# Design review: a minibinder against D-aminoacyl-tRNA deacylase

The binder covers the edge of a β-sheet on D-aminoacyl-tRNA deacylase, along with a neighbouring patch of largely nonpolar side chains and the loops around it. All binding outcomes and structures here come from a model, and none has been measured.

Target sequence: MIALIQRVTRASVTVEDEVTGKIGPGLLVLLGVEKEDDEQKANRLCERVLGYRIFSDADGKMNLNVQQAGGSVLVVSQFTLAADTERGMRPSFSGGAAPDRAQALYEYFVERCRQQAINTQTGRFAADMQVELVNDGPVTFWLQV

Starting binder, 75 residues: QIIIDSEDELEAVLEAIEQNPEIKKFEITVPPELFRPAILVMLDAADKKFKEVGKYIVTLNFKKDYITIIIEPAN

A model of the two together, with the target as the first chain:
């Protein structure tokens, strides 16, 4: 399971001209669900994303995770993150989970974030989406379990 | 707007951005299968280009047949 995370000052998702999710300071999380993913991997990835120390403390040191910083998360499903790019000139999506399983694990991941008492906003699974963010960086990480 | 069909074209775009300090806004369109390498390249280029300003806006348009990545300075 893959998370591309970006520290943001704000982010939002728009579908058919309606905002489906919006956050202030926090993390944009682009989530890719892989073929062999399960709830155990979703739990581990959620722990790593929410526990990642990339927020500044009072001394300006990146010692805080998103929860300790009082931040929010915006979780957007993106199956193209599970693409296999090691096979020459054309990537394949053979590493990605089937849509029903991907949706189930995406929703499970979102619920795990909410169980940590973090404001968790979402896009719309498999919709045409416009995602807008202002970076608070440079803080961008690829996390995979 | 630059339309990208391969990873080699992504590297060429990164190099062109680095060699042209006057370019402030980047817009690329990729097929969905190239989003993973495209977003990583584009964010790396943005972090380098806006290092002193520190903030930039990213707009991702996810469509069925293509994805557009737009990066521009935050005000």
């Amino acid at each position: 399971m893959i998370a591309l995370i970006q520290r943001v000052t704000r982010a939002s998702v728009t579908v058919e001209d309606e905002v489906t999710g919006k956050i202030g300071p926090g993390l944009l999380v682009l989530l890719g669900v892989e073929k062999e993913d399960d709830e155990q991997k979703a739990n581990r990835l959620c722990e790593r994303v929410l526990g990642y120390r990339i927020f500044s403390d009072a001394d300006g040191k990146m010692n805080l995770n998103v929860q300790q910083a009082g931040g929010s998360v915006l979780v957007v499903s993106q199956f193209t993150l599970a693409a296999d790019t090691e096979r020459g000139m054309r990537p394949s999506f053979s590493g990605g989970a089937a849509p029903d399983r991907a949706q189930a694990l995406y929703e499970y991941f979102v619920e795990r974030c909410r169980q940590q008492a973090i404001n968790t906003q979402t896009g719309r699974f498999a919709a045409d989406m416009q995602v807008e963010l202002v970076n608070d960086g440079p803080v961008t990480f690829w996390l995979q379990v | 707007q630059i339309i990208i069909d391969s990873e080699d074209e992504l590297e060429a775009v990164l190099e062109a951005i680095e060699q042209n300090p006057e370019i402030k806004k980047f817009e690329i369109t990729v097929p969905p299968e190239l989003f993973r390498p495209a977003i990583l390249v584009m964010l790396d280029a943005a972090d380098k280009k806006f290092k002193e300003v520190g903030k930039y806006i990213v707009t991702l348009n996810f469509k069925k047949d293509y994805i557009t990545i737009i990066i521009e300075p935050a005000n």

The binder's third strand pairs with the target strand running from Met129 to Asn135. Its second helix lies alongside, setting Phe35 against target Leu30, Gln78, Thr80 and Leu81, while binder Arg36 hydrogen-bonds to the backbone of target Leu81 and Ala83. Each round mutates the running best, initially this starting binder, and is compared with it. Mutations are always in the binder.

## Round 1: Val58Glu and Thr59Ile

Once Val58Glu and Thr59Ile are introduced, predicted binding becomes far weaker. In the starting strand, Val58 pairs with target Leu133 and rests against its side chain, while Thr59 meets target Gln130. The variant cannot be placed reliably, so its contacts are unknown. A charge beside nonpolar Leu133 is a plausible cause, and both mutations are dropped.

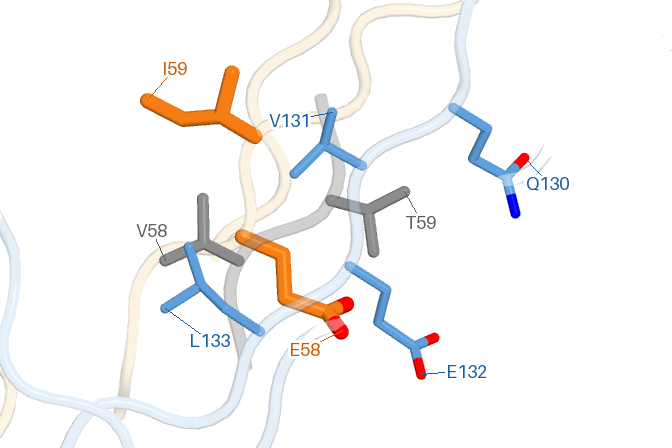
Val58Glu and Thr59Ile, overlaid on the earlier design's pose near target Gln130 to Leu133, with old side chains gray, new ones orange and target residues blue. Dashes in these pictures mark polar contacts in a single prediction; the text counts only contacts that most of the models share.

## Round 2: Glu7Ala and Lys49His

What Glu7Ala and Lys49His do to predicted binding is leave it about as it is. In the first helix, Ala7 trades a faint contact with target Thr85 for one with target Met89. Position 49, in the second helix, makes no lasting contact with either side chain. Both look peripheral, and neither mutation is kept.

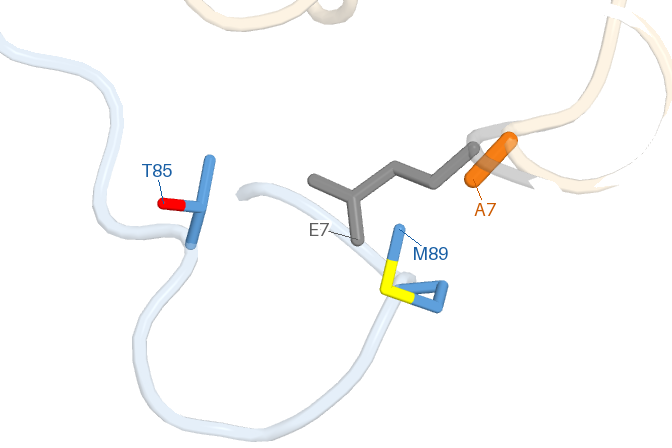
Glu7Ala with target Thr85 and Met89.

## Round 3: Glu33Asp and Leu60Val

Glu33Asp with Leu60Val is worth a look, because it hardly moves predicted binding. The shorter acid still reaches target Pro91 and Phe93, and Val60 keeps the backbone pairing with target Val131, which needs no particular side chain. Binder Asn61 gains a hydrogen bond to target Gln130 without evident benefit. The starting design stays.

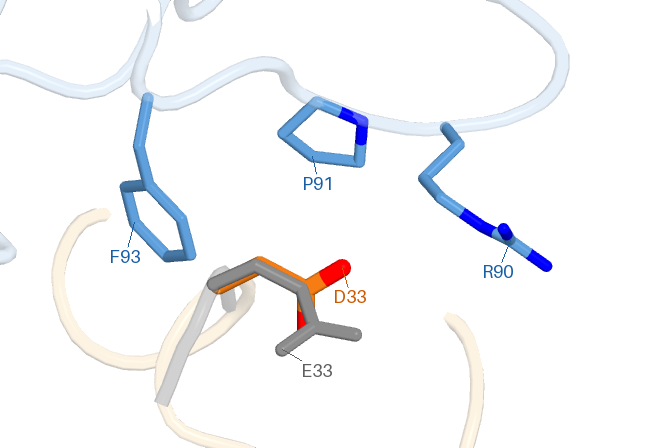
Glu33Asp with target Arg90, Pro91 and Phe93.

## Round 4: Lys51Glu and Thr59Ile

In a word, the prediction for Lys51Glu with Thr59Ile is better. Ile59 spans target Gln130 and Glu132, where threonine met only Gln130, although binder Ile57 gives up its hold on Glu132. Isoleucine suits a strand and may cover the aliphatic stems of these polar residues. Glu51 grazes target Pro138, and nearby binder Gly54 gains a backbone hydrogen bond with target Gly137.

The credit cannot be divided, but Ile59 is evidently tolerated, which points to Val58Glu as the problem in round 1. Both mutations enter the running best.

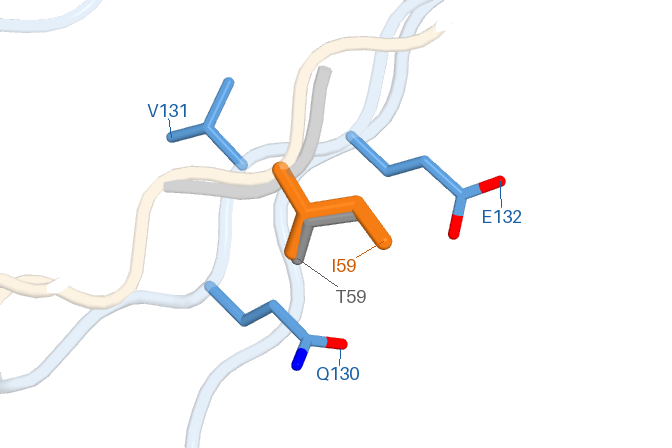
Thr59Ile with target Gln130, Val131 and Glu132.

## Round 5: Asp47Val and Tyr56Met

As for Asp47Val and Tyr56Met, the binder is predicted to bind worse. Val47 touches target Pro138 as the aspartate did. Met56 keeps the strand pairing with target Asn135 but loses the tyrosine's contact with Pro138. Farther away, binder Phe35 leaves target Thr80 and binder Arg36 loses its bond to target Leu81, suggesting a shifted helix. The pair is discarded.

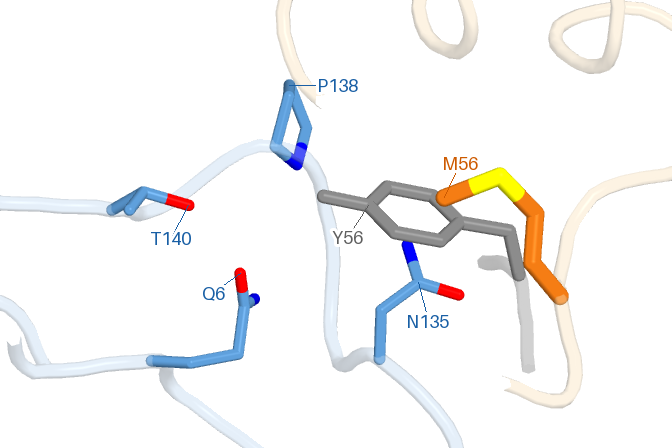
Tyr56Met with target Gln6, Asn135, Pro138 and Thr140.

## Round 6: Glu7Ala and Asp47Glu

For Glu7Ala with Asp47Glu, the computed verdict is an impaired binder. Ala7 only skims target Met89, and Glu47 still meets target Pro138. However, binder Leu43 loses target Gln6 and Thr140, and the bond from binder Gly54 to target Gly137 disappears. Since Glu7Ala was part of a neutral pair earlier, the longer acid is the likelier cause. Neither is kept.

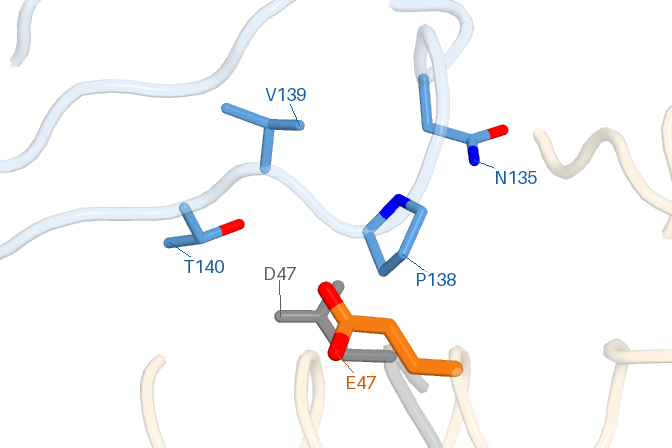
Asp47Glu with target Asn135, Pro138, Val139 and Thr140.

## Round 7: Leu34Asp and Glu51Lys

Once Leu34Asp and Glu51Lys are in place, the binder is predicted to be weaker. Leu34 lies against target Pro91, a nonpolar ring with little to offer a carboxylate, and Asp34 loses that contact. Restoring Lys51 removes the light touch on target Pro138, and binder Arg36 lets go of target Ala83. Either mutation could be responsible, and both are set aside.

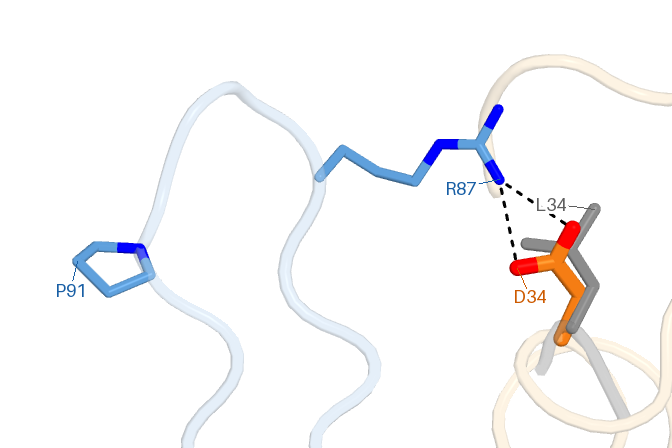
Leu34Asp with target Arg87 and Pro91.

## Round 8: Leu43Pro and Phe62His

What Leu43Pro and Phe62His do to modelled binding is weaken it greatly. Leu43 covers target Leu4, Gln6 and Thr140, whereas proline retains only Thr140 and probably distorts the helix. His62 hydrogen-bonds to target Gln78 but gives up the phenylalanine's packing against Gln78 and Val131. Binder residues 33 to 35 also shed contacts. The new polar bond does not appear to offset the lost nonpolar surface, and the running best stands.

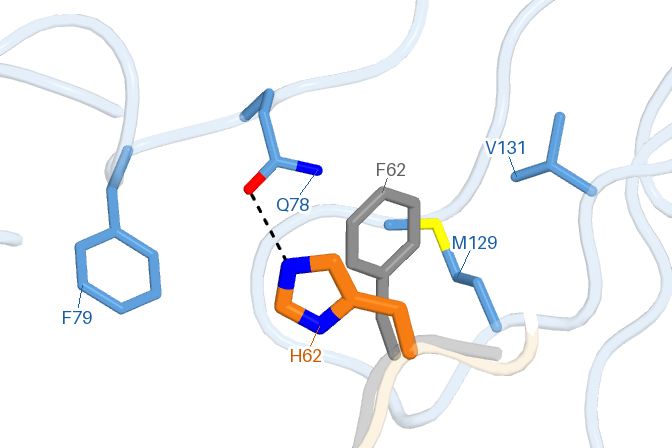
Phe62His with target Gln78, Phe79, Met129 and Val131.

## Round 9: Glu51Asn and Tyr56Ile

Glu51Asn with Tyr56Ile merits a look, as predicted binding stays about level. Asn51 remains at the margin, near target Gly137 and Pro138. Ile56 loses the tyrosine's additional hydrogen bond to target Asn135 but preserves the backbone pairing and the packing against Asn135 and Pro138. This suggests that neither the aromatic ring at 56 nor the charge at 51 is essential. The pair is not adopted.

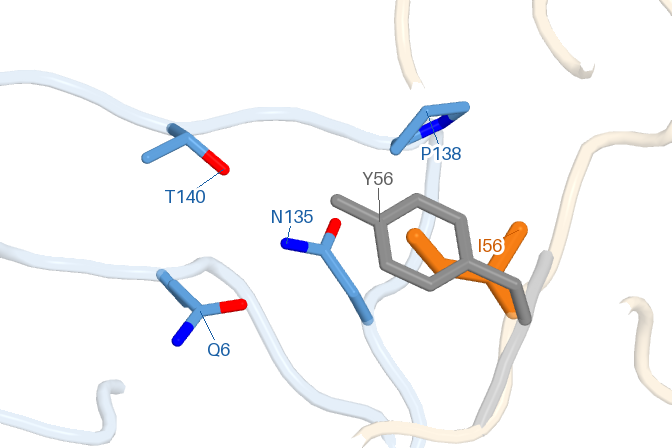
Tyr56Ile with target Gln6, Asn135, Pro138 and Thr140.

## Round 10: Leu43Ser and Phe50Ile

Summed up in a word, Leu43Ser with Phe50Ile is predicted to be worse. Small, polar Ser43 loses target Leu4 and scarcely reaches target Gln6 and Thr140. Ile50 sits more firmly on target Pro138 than phenylalanine did, but binder Arg36 loses its bonds to target Leu81 and Ala83. As in round 8, the helix seems to need leucine's bulk at 43. Both mutations are dropped.

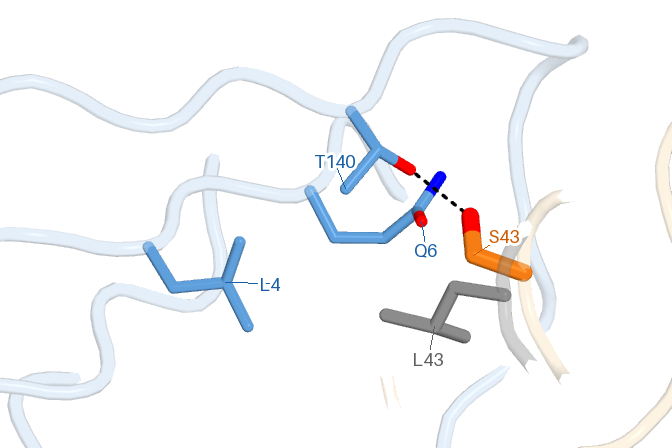
Leu43Ser with target Leu4, Gln6 and Thr140.

## Round 11: Leu40Val and Tyr56Leu

With Leu40Val and Tyr56Leu, the binder ends up with poorer predicted binding. Valine appears too short to reach target Trp142, the large nonpolar partner of Leu40. Leu56 holds target Asn135 but, unlike isoleucine, misses target Pro138. Either loss could matter, and the running best is unchanged.

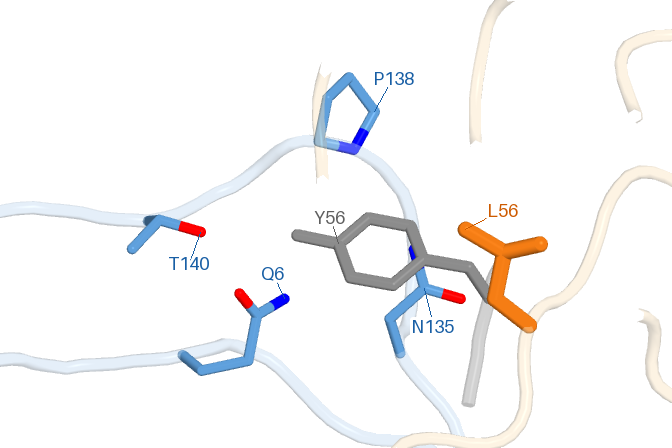
Tyr56Leu with target Gln6, Asn135, Pro138 and Thr140.

## Round 12: Phe35Tyr and Phe62Tyr

The computed verdict on Phe35Tyr with Phe62Tyr is an impaired binder. Tyr62 keeps its packing and adds a hydrogen bond to target Gln78. Tyr35, however, retains only target Thr80, losing Leu30, Gln78 and Leu81, and neighbouring binder Arg36 loses its backbone partners. The contacts suggest that the site around 35 has no room for a hydroxyl. Neither tyrosine is carried forward.

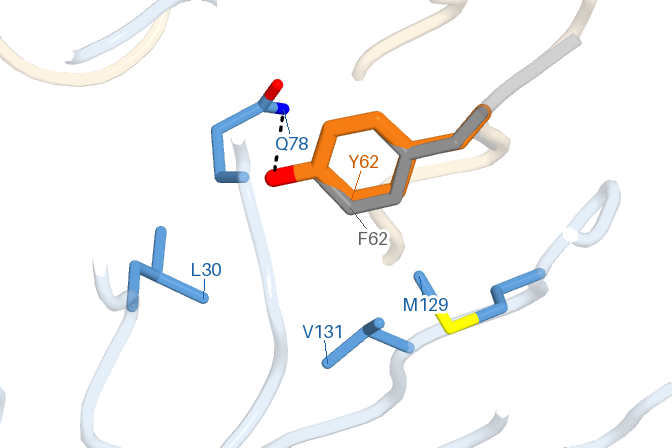
Phe62Tyr with target Leu30, Gln78, Met129 and Val131.

## Round 13: Phe50His and Ile57Val

Once Phe50His and Ile57Val are introduced, the expected binding is weaker. His50 exchanges a slight contact with target Pro138 for equally slight ones with Asn135 and Gly137, while Val57 settles against target Glu132. These local changes explain little. The clearer losses are along the helix, where binder Arg36 leaves target Leu81 and binder Leu40 leaves target Trp142. The pair is rejected.

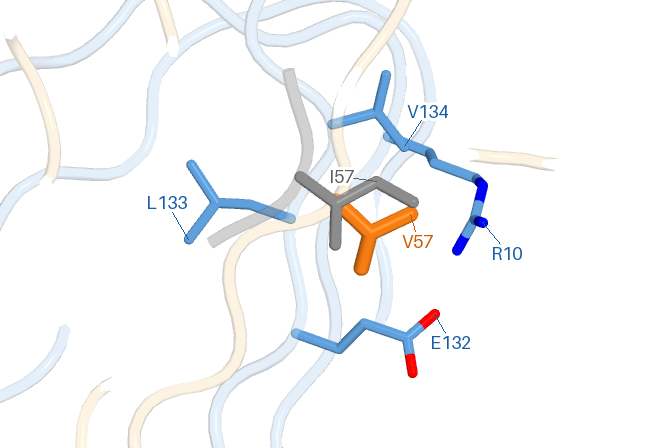
Ile57Val with target Arg10, Glu132, Leu133 and Val134.

## Round 14: Asp47Gln and Tyr56Trp

The predicted effect of Asp47Gln and Tyr56Trp is to weaken binding. Gln47 keeps the contact with target Pro138, but Trp56 loses it despite its size, along with the additional hydrogen bond to target Asn135. Binder Arg36 again releases target Leu81 and Ala83. Fit seems to matter more than bulk at 56, although the change at 47 could equally be responsible. Neither is retained.

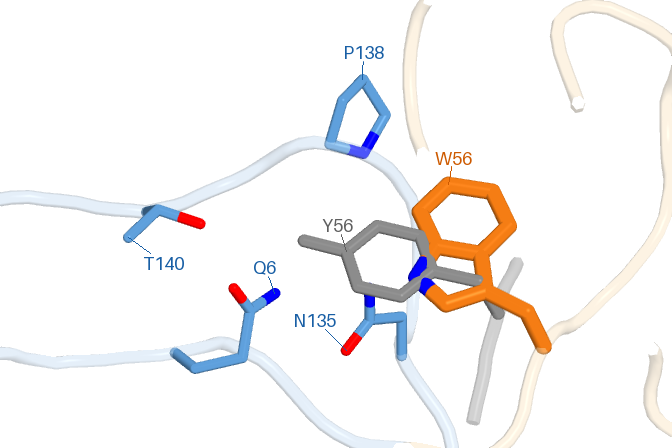
Tyr56Trp with target Gln6, Asn135, Pro138 and Thr140.

## Round 15: Glu7Asp and Asn61Leu

Glu7Asp with Asn61Leu is worth a look, because it impairs predicted binding. Asp7 loses a marginal contact with target Gly88, and Leu61 replaces the hydrogen bond to target Gln130 with simple packing. That bond came and went in rounds 3 and 9 with little effect, so the contacts do not fully explain this result. Both mutations are dropped.

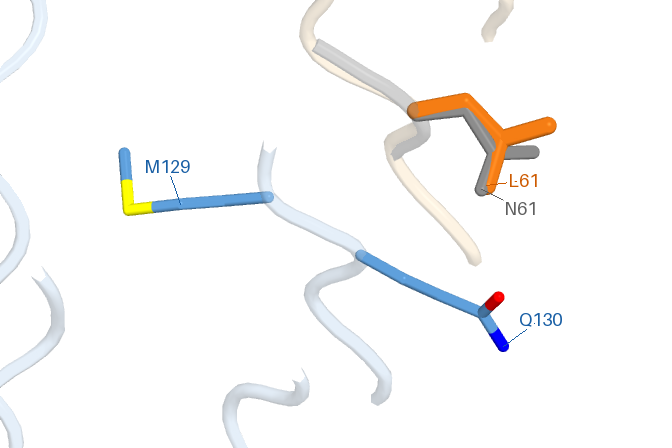
Asn61Leu with target Met129 and Gln130.

## Round 16: Glu33Ile and Gly54Val

In a word, the prediction for Glu33Ile with Gly54Val is worse. Ile33 extends the contact with target Phe93 to Pro91 and Ser92. Val54, though, loses the backbone bond to target Gly137, and binder Leu43 parts from target Gln6 and Thr140. The loop at 54 may need a conformation that glycine allows and branched valine resists. The running best stays.

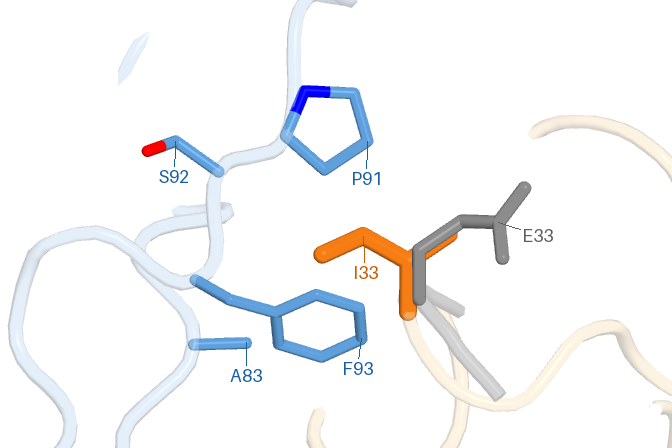
Glu33Ile with target Ala83, Pro91, Ser92 and Phe93.

## Round 17: Pro32Asn and Val58Leu

As for Pro32Asn and Val58Leu, the binder is predicted to bind better. At the start of the second helix, Asn32 rests against target Thr80 and Phe93, which proline only brushed. Leu58 preserves the pairing and packing with target Leu133, and its greater length may fill that nonpolar site more fully. Binder Tyr56 regains a hydrogen bond to target Gln6, while binder Phe35 loses target Leu30 and binder Lys55 loses target Thr9 and Asp136. Neither mutation is tested alone, and both join the running best.

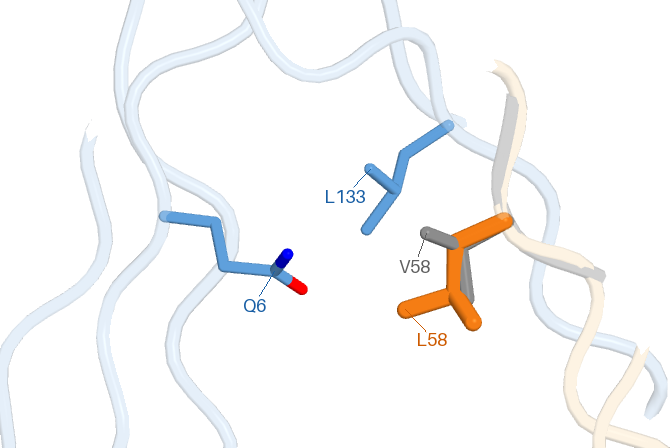
Val58Leu with target Gln6 and Leu133.

## Round 18: Glu33Asp and Lys55Ser

For Glu33Asp with Lys55Ser, the computed verdict is an equivalent binder. Asp33 keeps the contact with target Phe93. Ser55 trades the lysine's packing against target Val134 for light touches on Val134, Asn135 and Pro138, suggesting that the long basic side chain contributes little. Neither mutation is kept.

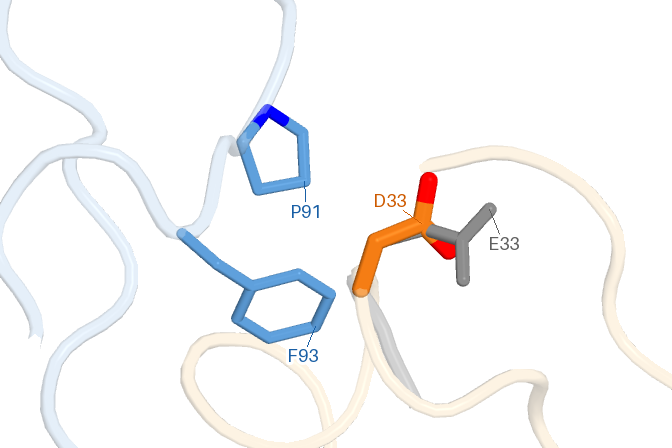
Glu33Asp with target Pro91 and Phe93.

## The resulting design

The best design overall comes from round 17 and carries Pro32Asn, Lys51Glu, Val58Leu and Thr59Ile. It is predicted to bind far better than the starting binder, through a confidently modelled interface.

Final sequence: QIIIDSEDELEAVLEAIEQNPEIKKFEITVPNELFRPAILVMLDAADKKFEEVGKYILILNFKKDYITIIIEPAN

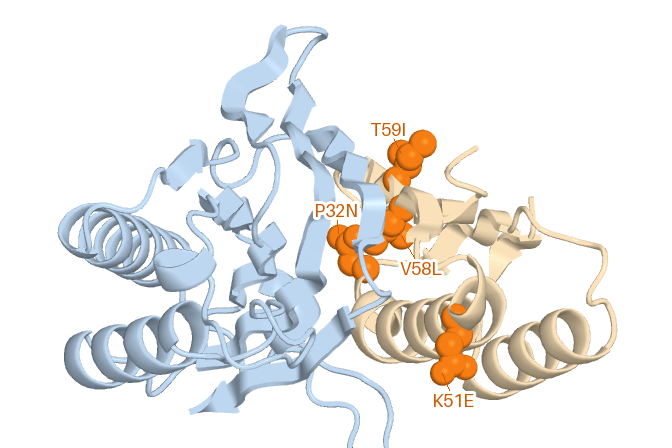
The final complex, with the target pale blue, the binder pale orange and the side chains that differ from the start as orange spheres.

## What this target wants

The predictions favor a binder strand that pairs through positions 56, 58, 60 and 62 with target Asn135, Leu133, Val131 and Met129, preceded by glycine at 54 to meet target Gly137. Along it they favor tyrosine or isoleucine at 56, reaching target Pro138, and leucine at 58 against target Leu133. Isoleucine suits 59, across target Gln130 and Glu132, and phenylalanine suits 62, against target Gln78 and Val131.

On the helix, they favor asparagine at 32 and Phe35 beside target Thr80, with Leu40 on target Trp142 and Leu43 over target Leu4, Gln6 and Thr140. Short, acidic Asp47 is best retained, since every variant replacing it fares worse. Binder Arg36 is never mutated, but loss of its bonds to the backbone of target Leu81 or Ala83 repeatedly accompanies weaker predicted binding. Binder positions 33, 49 and 55 appear more forgiving.

Because the mutations come in pairs, preferences at single positions remain inferences. With that limit, the predictions argue against an acid at 34 or 58, a hydroxyl on the ring at 35, smaller side chains at 40 or 43, proline within the helix, valine at 54, and trading nonpolar packing for a new hydrogen bond.